# Substitutions in a minibinder against a rhodanese domain

A loop arginine, flanked by two binder glutamates, marks this site on a rhodanese domain-containing protein from Candidatus Thorarchaeota. All structures and outcomes here are computed predictions, untested by experiment.

Target: MVDGSNLAYHLAPSGIPRVRNLIVGYQSLTKAGYRVITVISAALSHNIDQPDVLQGLIDRGQVIKAESGTNDDLTIIRIAQRDNADIVSNDRFLEWRDRYPWLESRLKRYRMTPSGLILSRSLGVQQKR

Starting binder: MSKAERLLARLRRLRPLVPPHLQGAWDYKYKMALNIEDDEEADELTRDFEEYEREVRREAAAQ

Modelled complex:
């Protein structure tokens, strides 16, 4: 599962979140064999560079918009818990770690490369302990 | 002072100038700076911040 607002803002020029990041992330993870769902904040629709393209992703079920008036981090956490899924984000969810201690083992950091999104497992996973 | 701490200080100094439509971006950049794990990431995020800072200061000067 992807933290879509985190991904859309990732290194975005002038701070304008990019729908391309969501598309590339979905394609890269699907090609790697993951079943992918992306969750975004309700506010992202107001700030995204191509709102019509984003709406298309929502309509096709690739993106779920968090409910208005809800915390999007909590929505991400609850869906991941329900589905026993990993969370793809560069946010550590530090304020939620006490309530959801399982987060540390399910958080996967990523890097965006010219060839697509890759999971940065070597920093957190290669420690054999 | 680490590169991450220096970036965080620069972000905090910029905050009063950030217009409402760029506050979401500021929030995410600040959170990313808190999550920096190495100097390569810090350098990347600093270059990204500098582009954003120019945009914020340009808009503030136009106001």
């Amino acid at each position: 599962m992807v933290d879509g607002s985190n991904l859309a803002y990732h290194l975005a020029p002038s701070g304008i979140p990019r729908v391309r990041n969501l598309i590339v992330g979905y394609q890269s993870l699907t090609k790697a064999g993951y079943r992918v769902i992306t969750v975004i904040s309700a506010a992202l629709s107001h700030n995204i560079d191509q709102p019509d393209v984003l709406q298309g992703l929502i309509d096709r079920g690739q993106v779920i918009k968090a409910e208005s008036g809800t915390n999007d981090d909590l929505t991400i956490i609850r869906i991941a818990q329900r589905d026993n899924a990993d969370i793809v984000s560069n946010d550590r969810f530090l304020e939620w770690r006490d309530r959801y201690p399982w987060l540390e083992s399910r958080l996967k950091r990523y890097r965006m490369t010219p060839s697509g999104l890759i999971l940065s497992r070597s920093l957190g996973v290669q420690q054999k302990r | 002072m680490s590169k991450a701490e220096r970036l965080l200080a620069r972000l905090r100094r910029l905050r009063p100038l950030v217009p409402p439509h760029l506050q979401g971006a500021w929030d995410y950049k600040y959170k990313m700076a808190l999550n920096i794990e190495d100097d390569e990431e810090a350098d990347e995020l600093t270059r990204d911040f500098e582009e954003y800072e120019r945009e914020v200061r340009r808009e503030a000067a136009a106001q």

The 63-residue binder meets that arginine, target R109, with E37 and E41, while its second and third helices lie along target residues 5–16. Each step substitutes residues in the template, the best binder so far.

## Step 1: A25G + Y28I

In helix 2, A25 rests against target Y9 and G15, and Y28 against N6 and Y9. Introducing A25G + Y28I decreases predicted affinity. No reliable pose emerges; both substitutions remove packing surface, and glycine may loosen the helix.

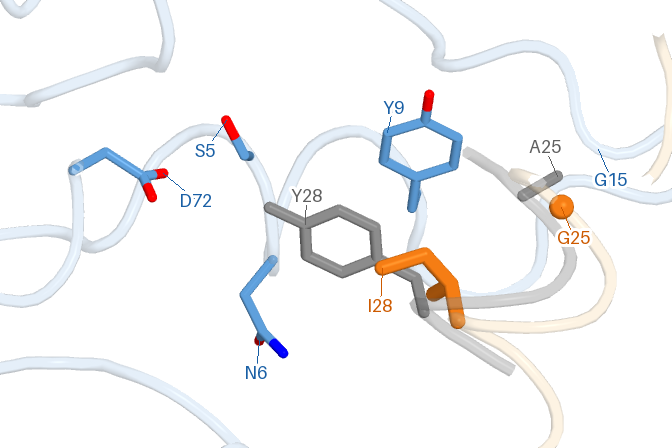
Y28I and A25G near target N6, Y9 and G15, with old side chains gray, new ones orange and target residues blue. These views use one predicted model apiece and draw its polar contacts as dashes; the discussion ignores those that don't recur across predictions.

## Step 2: L22K + A25P + E37I + D48E

L22 grazes target S14 and I16, A25 meets Y9 and G15, loop residue E37 pairs with R109, and D48 touches L11. The combination weakens modelled binding. Placement becomes uncertain, perhaps because proline strains helix 2 or isoleucine cannot form the salt bridge.

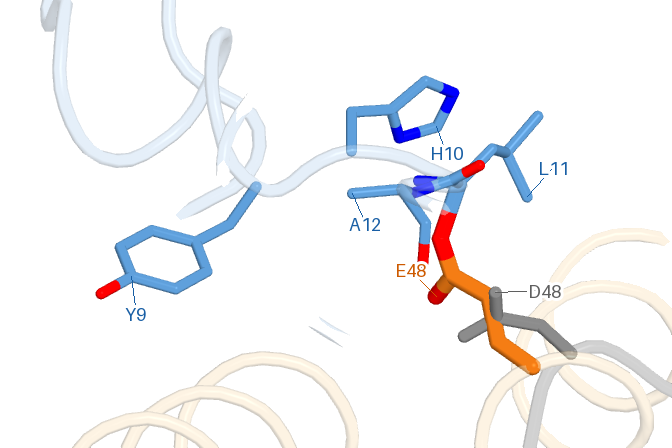
D48E near target H10, L11 and A12.

## Step 3: M32Q + E40D + D48I + A60R

M32 contacts target N90 and D48 contacts L11; E40 and A60 lack steady partners. As a result of these substitutions, predicted affinity decreases. The pose is unresolved, and no single cause stands out.

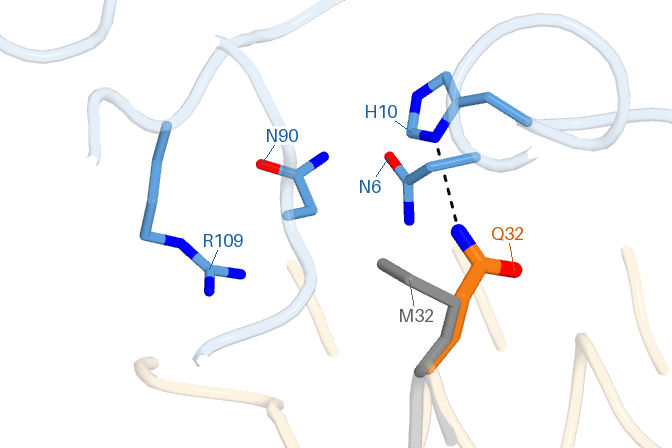
M32Q near target N6, H10 and N90.

## Step 4: M32Q + N35T + E37D + E51N

M32 touches target N90, N35 hydrogen-bonds to R92 and R109, E37 pairs with R109, and E51 lies against P13. This binder is expected to bind more weakly than the template. It finds no dependable pose; threonine and aspartate may have too little reach to preserve the arginine contacts.

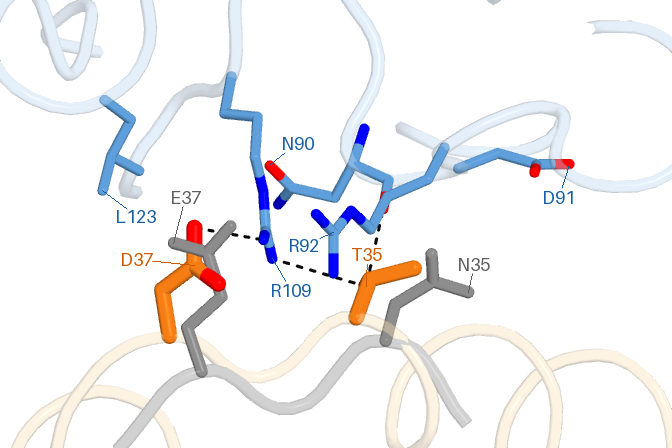
N35T and E37D near target R92 and R109.

## Step 5: E37A + E44Y

E37 forms a salt bridge with target R109, and E44 in helix 3 leans on L11. Introducing the pair lowers predicted affinity. The complex is poorly defined, plausibly from losing the charge pair, though the bulky tyrosine could contribute.

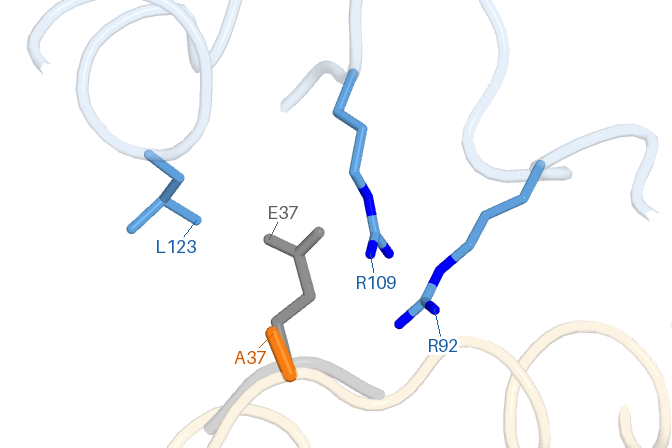
E37A, overlaid on the template's pose, near target R92 and R109.

## Step 6: M32F + E55R

M32 sits against target N90, and E55 against S14. M32F + E55R improves predicted binding and becomes the template.

F32 packs against target N6, Y9 and H10, where an aromatic ring probably suits the neighbouring rings. R55 hydrogen-bonds to the target's S14 backbone and reaches I16, while binder L34 gains a backbone hydrogen bond to R92. Either substitution could supply the gain.

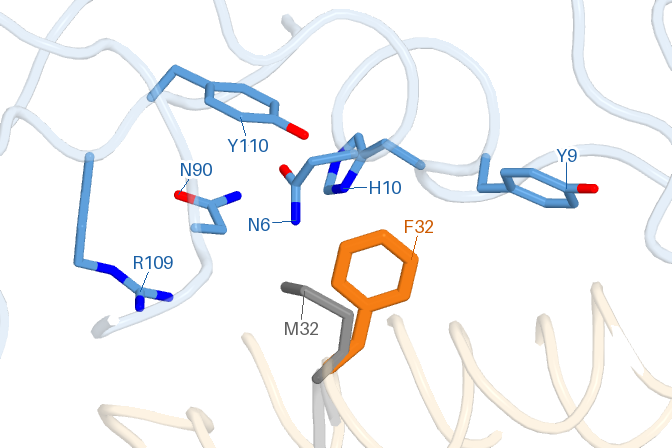
M32F near target N6, Y9, H10 and N90.

## Step 7: E40P + L45M + E51Q

In this template, E40 pairs with target R111, L45 brushes L11, and E51 contacts P13 and the S14 backbone. With these substitutions, computed affinity falls. The binder has no settled placement; proline removes a salt-bridging group and may disturb helix 3.

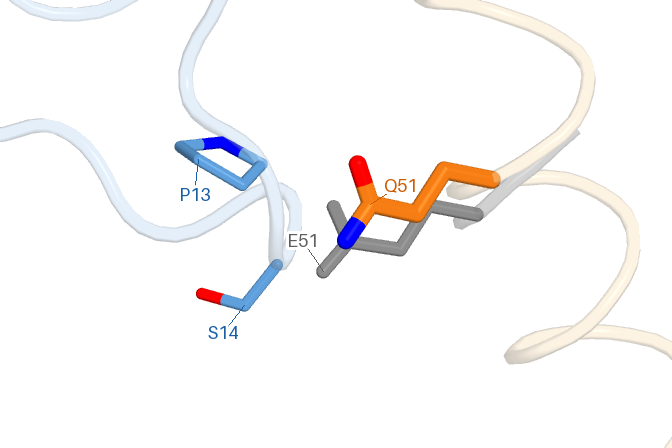
E51Q near target P13 and S14.

## Step 8: K29I + Y52F

K29 skims target A12 and G15, and Y52 rests on G15. The variant is predicted to bind more weakly than the template. Its pose is uncertain, which these modest contacts do not explain.

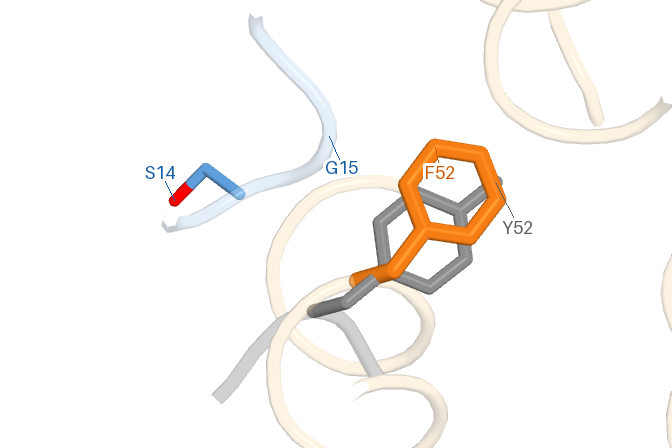
Y52F near target S14 and G15.

## Step 9: K29E + L34Q + E37M

K29 lies near target A12 and G15, L34's backbone bonds to R92, and E37 pairs with R109. Introducing these substitutions reduces expected affinity. No clear pose results, possibly because methionine offers glutamate's length without its charge.

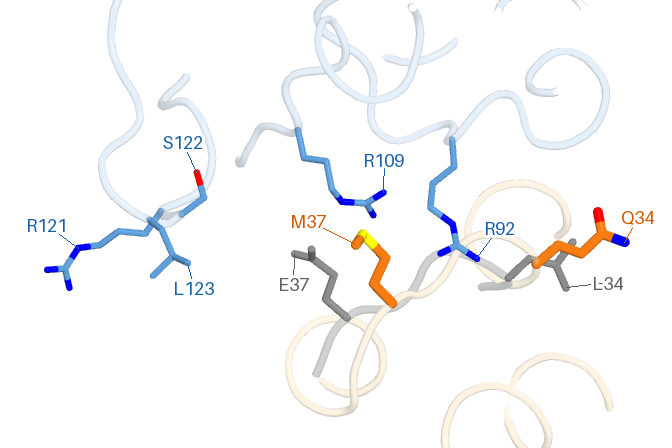
E37M and L34Q near target R92 and R109.

## Step 10: E37R + E44D + L45E

E37 engages target R109, while E44 and, faintly, L45 touch L11. This set weakens predicted binding. The arrangement is unreliable, and repulsion between the new arginine and target R109 is a plausible cause.

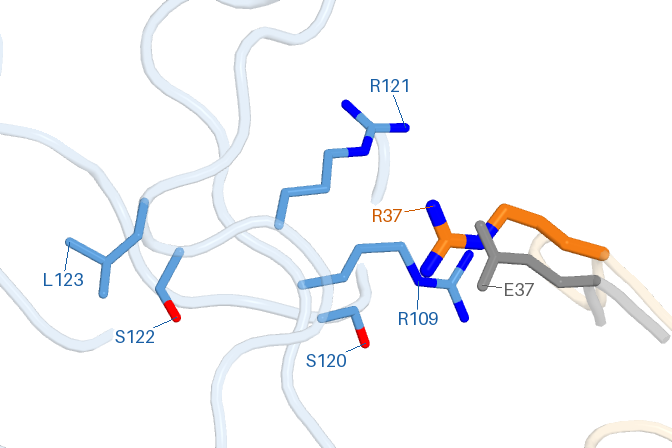
E37R near target R109 and R121.

## Step 11: G24P + R54A

G24 just reaches target Y9, and R54 has no lasting target contact. As a result of G24P + R54A, predicted affinity increases, and both are carried forward.

P24 lightly touches target Y9 and N47, and A54 stays out of contact. Contacts explain little here; proline may stiffen the early part of helix 2, and alanine may favor helix 3.

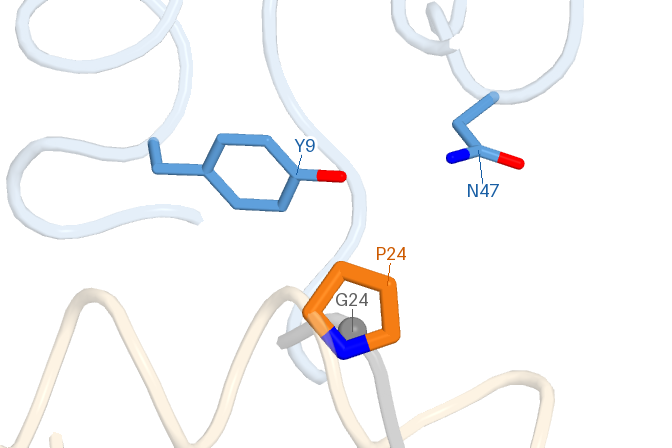
G24P near target Y9 and N47.

## Step 12: E37K + E41V + D48P + E51L

E37 now pairs with target R109 and R121, E41 with R109; D48 touches L11, and E51 hydrogen-bonds to S14. This binder is expected to bind far more weakly than the template. No credible pose remains, probably because R109 loses both acidic partners and proline interrupts helix 3.

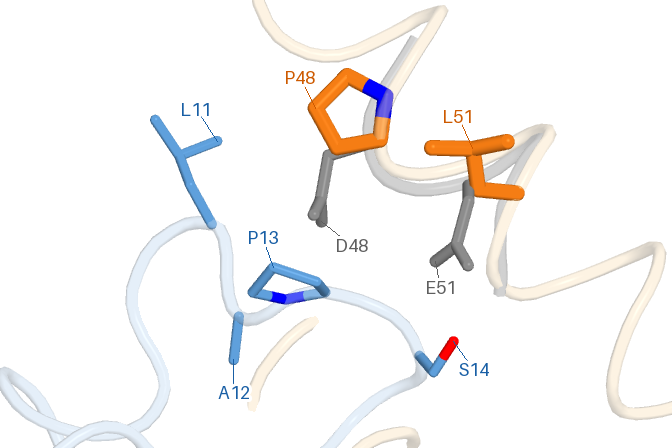
E51L and D48P, overlaid on the template's pose, near target L11, P13 and S14.

## Step 13: F32Y + L34F + N35D + Y52K

F32 contacts target N6, Y9 and H10, L34 and N35 hydrogen-bond to R92, N35 also to R109, and Y52 covers G15. Introducing these substitutions sharply decreases predicted affinity. The pose is undetermined; the hydroxyl at 32 may crowd its site, or D35 may repel target D91.

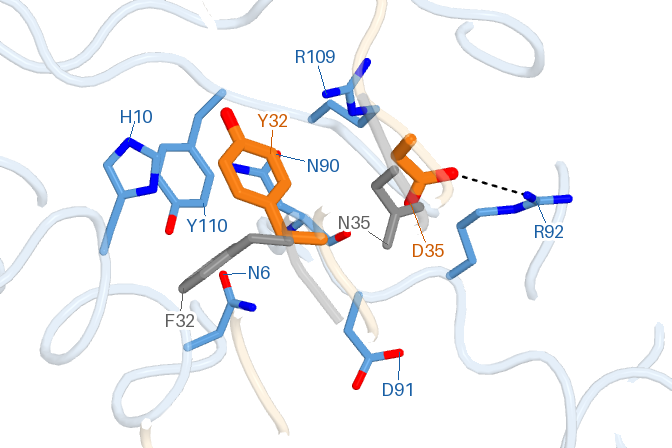
N35D and F32Y near target H10, D91 and R92.

## Step 14: P19L + A25T + E44D + Y52V

P19 has no steady target partner, A25 meets target Y9 and G15, E44 touches L11, and Y52 touches G15. The combination improves modelled binding and becomes the template.

T25 hydrogen-bonds to the target's G15 backbone, a likely benefit of placing a small hydroxyl beside an exposed loop. L19 remains unengaged, D44 keeps target L11, and V52 only grazes S14 and G15. Binder K29 gains a hydrogen bond to the target's Y9 backbone, and N35 contacts N90.

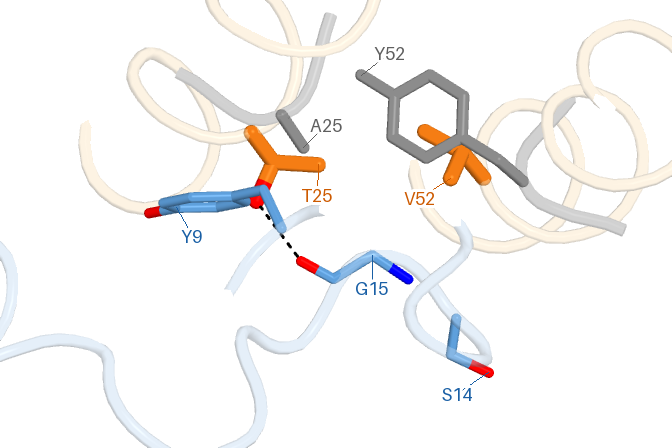
A25T and Y52V near target Y9, S14 and G15.

## Step 15: K29Y + Y30R

K29 bonds to the backbone of target Y9, while Y30 makes no stable target contact. With K29Y + Y30R, predicted affinity decreases.

Y29 bonds to the target's A12 backbone and packs on G15, V52 settles against S14, and R30 has no partner. However, K31 loses its packing against target D91, and F32 against N6. Replacing Y30 may unsettle helix 2, but the pair cannot be separated here.

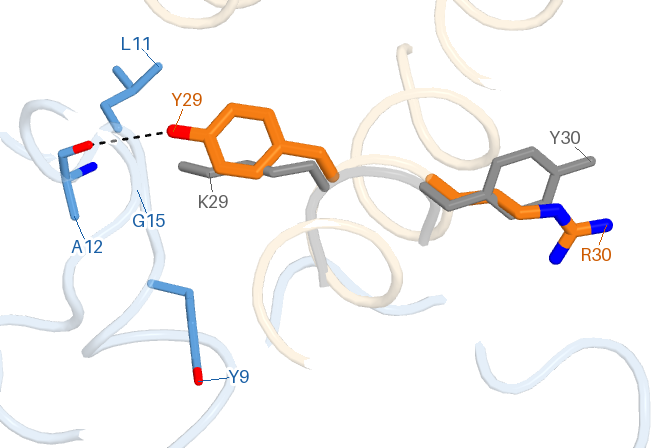
K29Y and Y30R near target Y9, A12 and G15.

## Step 16: P24E + E37D + E41D + V52P

P24 brushes target Y9 and N47, E37 and E41 pair with R109, and V52 skims S14 and G15. The variant is predicted to bind much more weakly than the template. Its placement is unresolved; the shorter acids may not reach target R109, and proline could break helix 3.

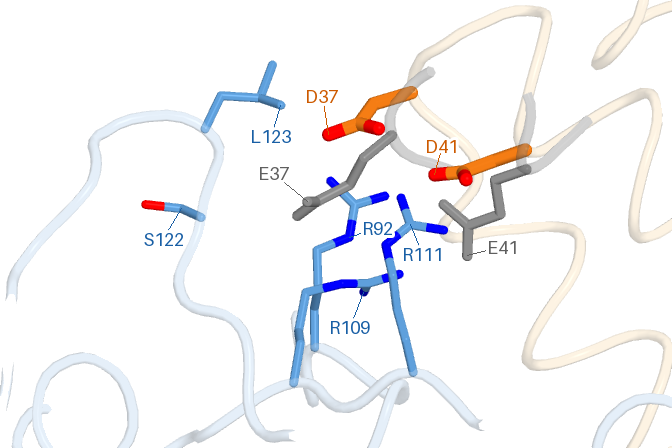
E37D and E41D, overlaid on the template's pose, near target R109 and R111.

## Step 17: K29Y + D44E + D48S

K29 hydrogen-bonds to the target's Y9 backbone, and D44 and D48 both touch L11. Introducing these substitutions greatly increases predicted affinity, giving a new template.

Y29 again bonds to the target's A12 backbone and covers G15. E44 and S48 keep contact with target L11, while N35 leaves N90. Since K29Y also appears in step 15, context matters: retaining Y30, restoring helix-friendly glutamate at 44, or removing a charge beside the target leucine may all help.

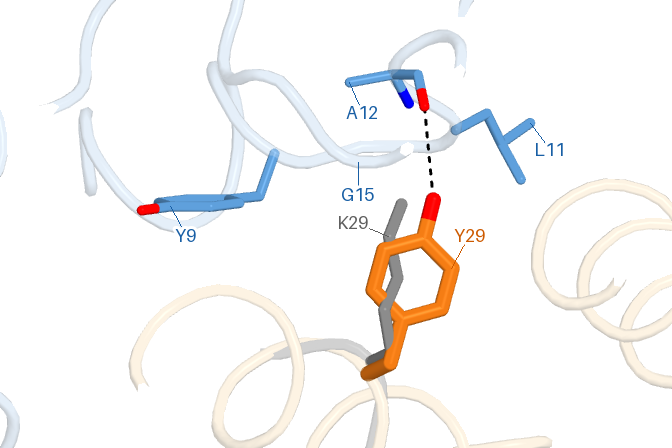
K29Y near target Y9, A12 and G15.

## Step 18: P24I + K31Q + E44M + L45V

P24 grazes target Y9 and N47, K31 forms salt bridges with D73 and D91, and E44 and, lightly, L45 touch L11. This set markedly weakens predicted binding. No trustworthy pose appears, perhaps because neutral glutamine cannot balance the target aspartates.

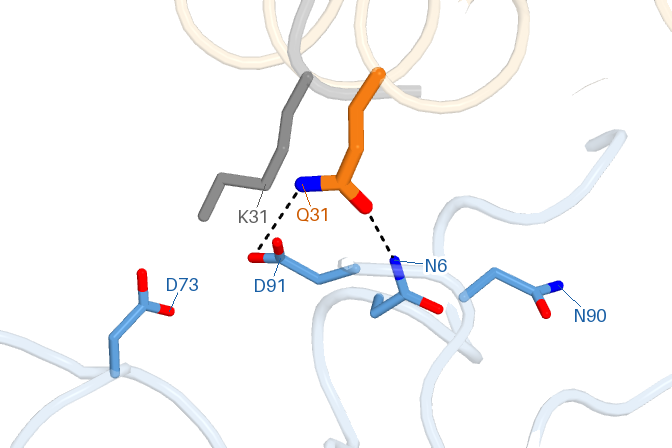
K31Q near target D73 and D91.

## What the target favors

The best binder comes from step 17, with a confidently modelled interface and far stronger predicted binding than the start. It carries P19L + G24P + A25T + K29Y + M32F + D48S + Y52V + R54A + E55R.

Final binder: MSKAERLLARLRRLRPLVLPHLQPTWDYYYKFALNIEDDEEADELTRSFEEVEARVRREAAAQ

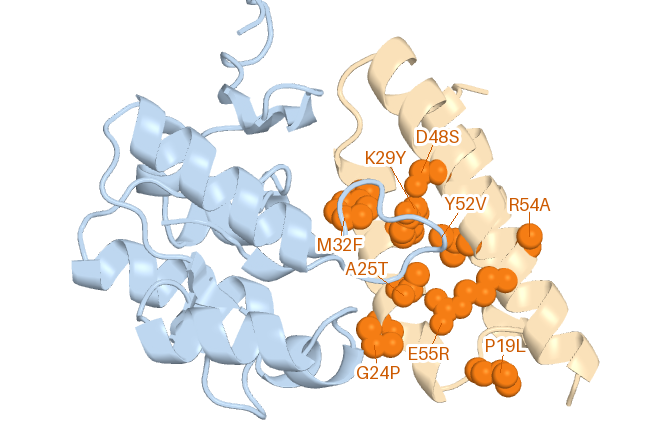
The final complex, with the target pale blue, the binder pale orange and side chains differing from the start as orange spheres.

Substitutions always come in groups, so individual preferences are inferred. The predictions favor aromatic Y28 and F32 around target Y9, and hydrogen-bonding T25, Y29, E51 and R55 along the backbone of target residues 12–15. Beside target L11, they favor glutamate at 44 with small, neutral serine at 48.

They also favor matched charges: K31 against target D73 and D91, E37 and E41 against R109, and E40 against R111. The amide of N35 and the backbone of L34 hold target R92.

Every variant that replaces E37 fares worse, even with aspartate. The predictions likewise disfavor variants that neutralize K31, replace N35, or put proline at 25, 40, 48 or 52, although proline at 24 is retained.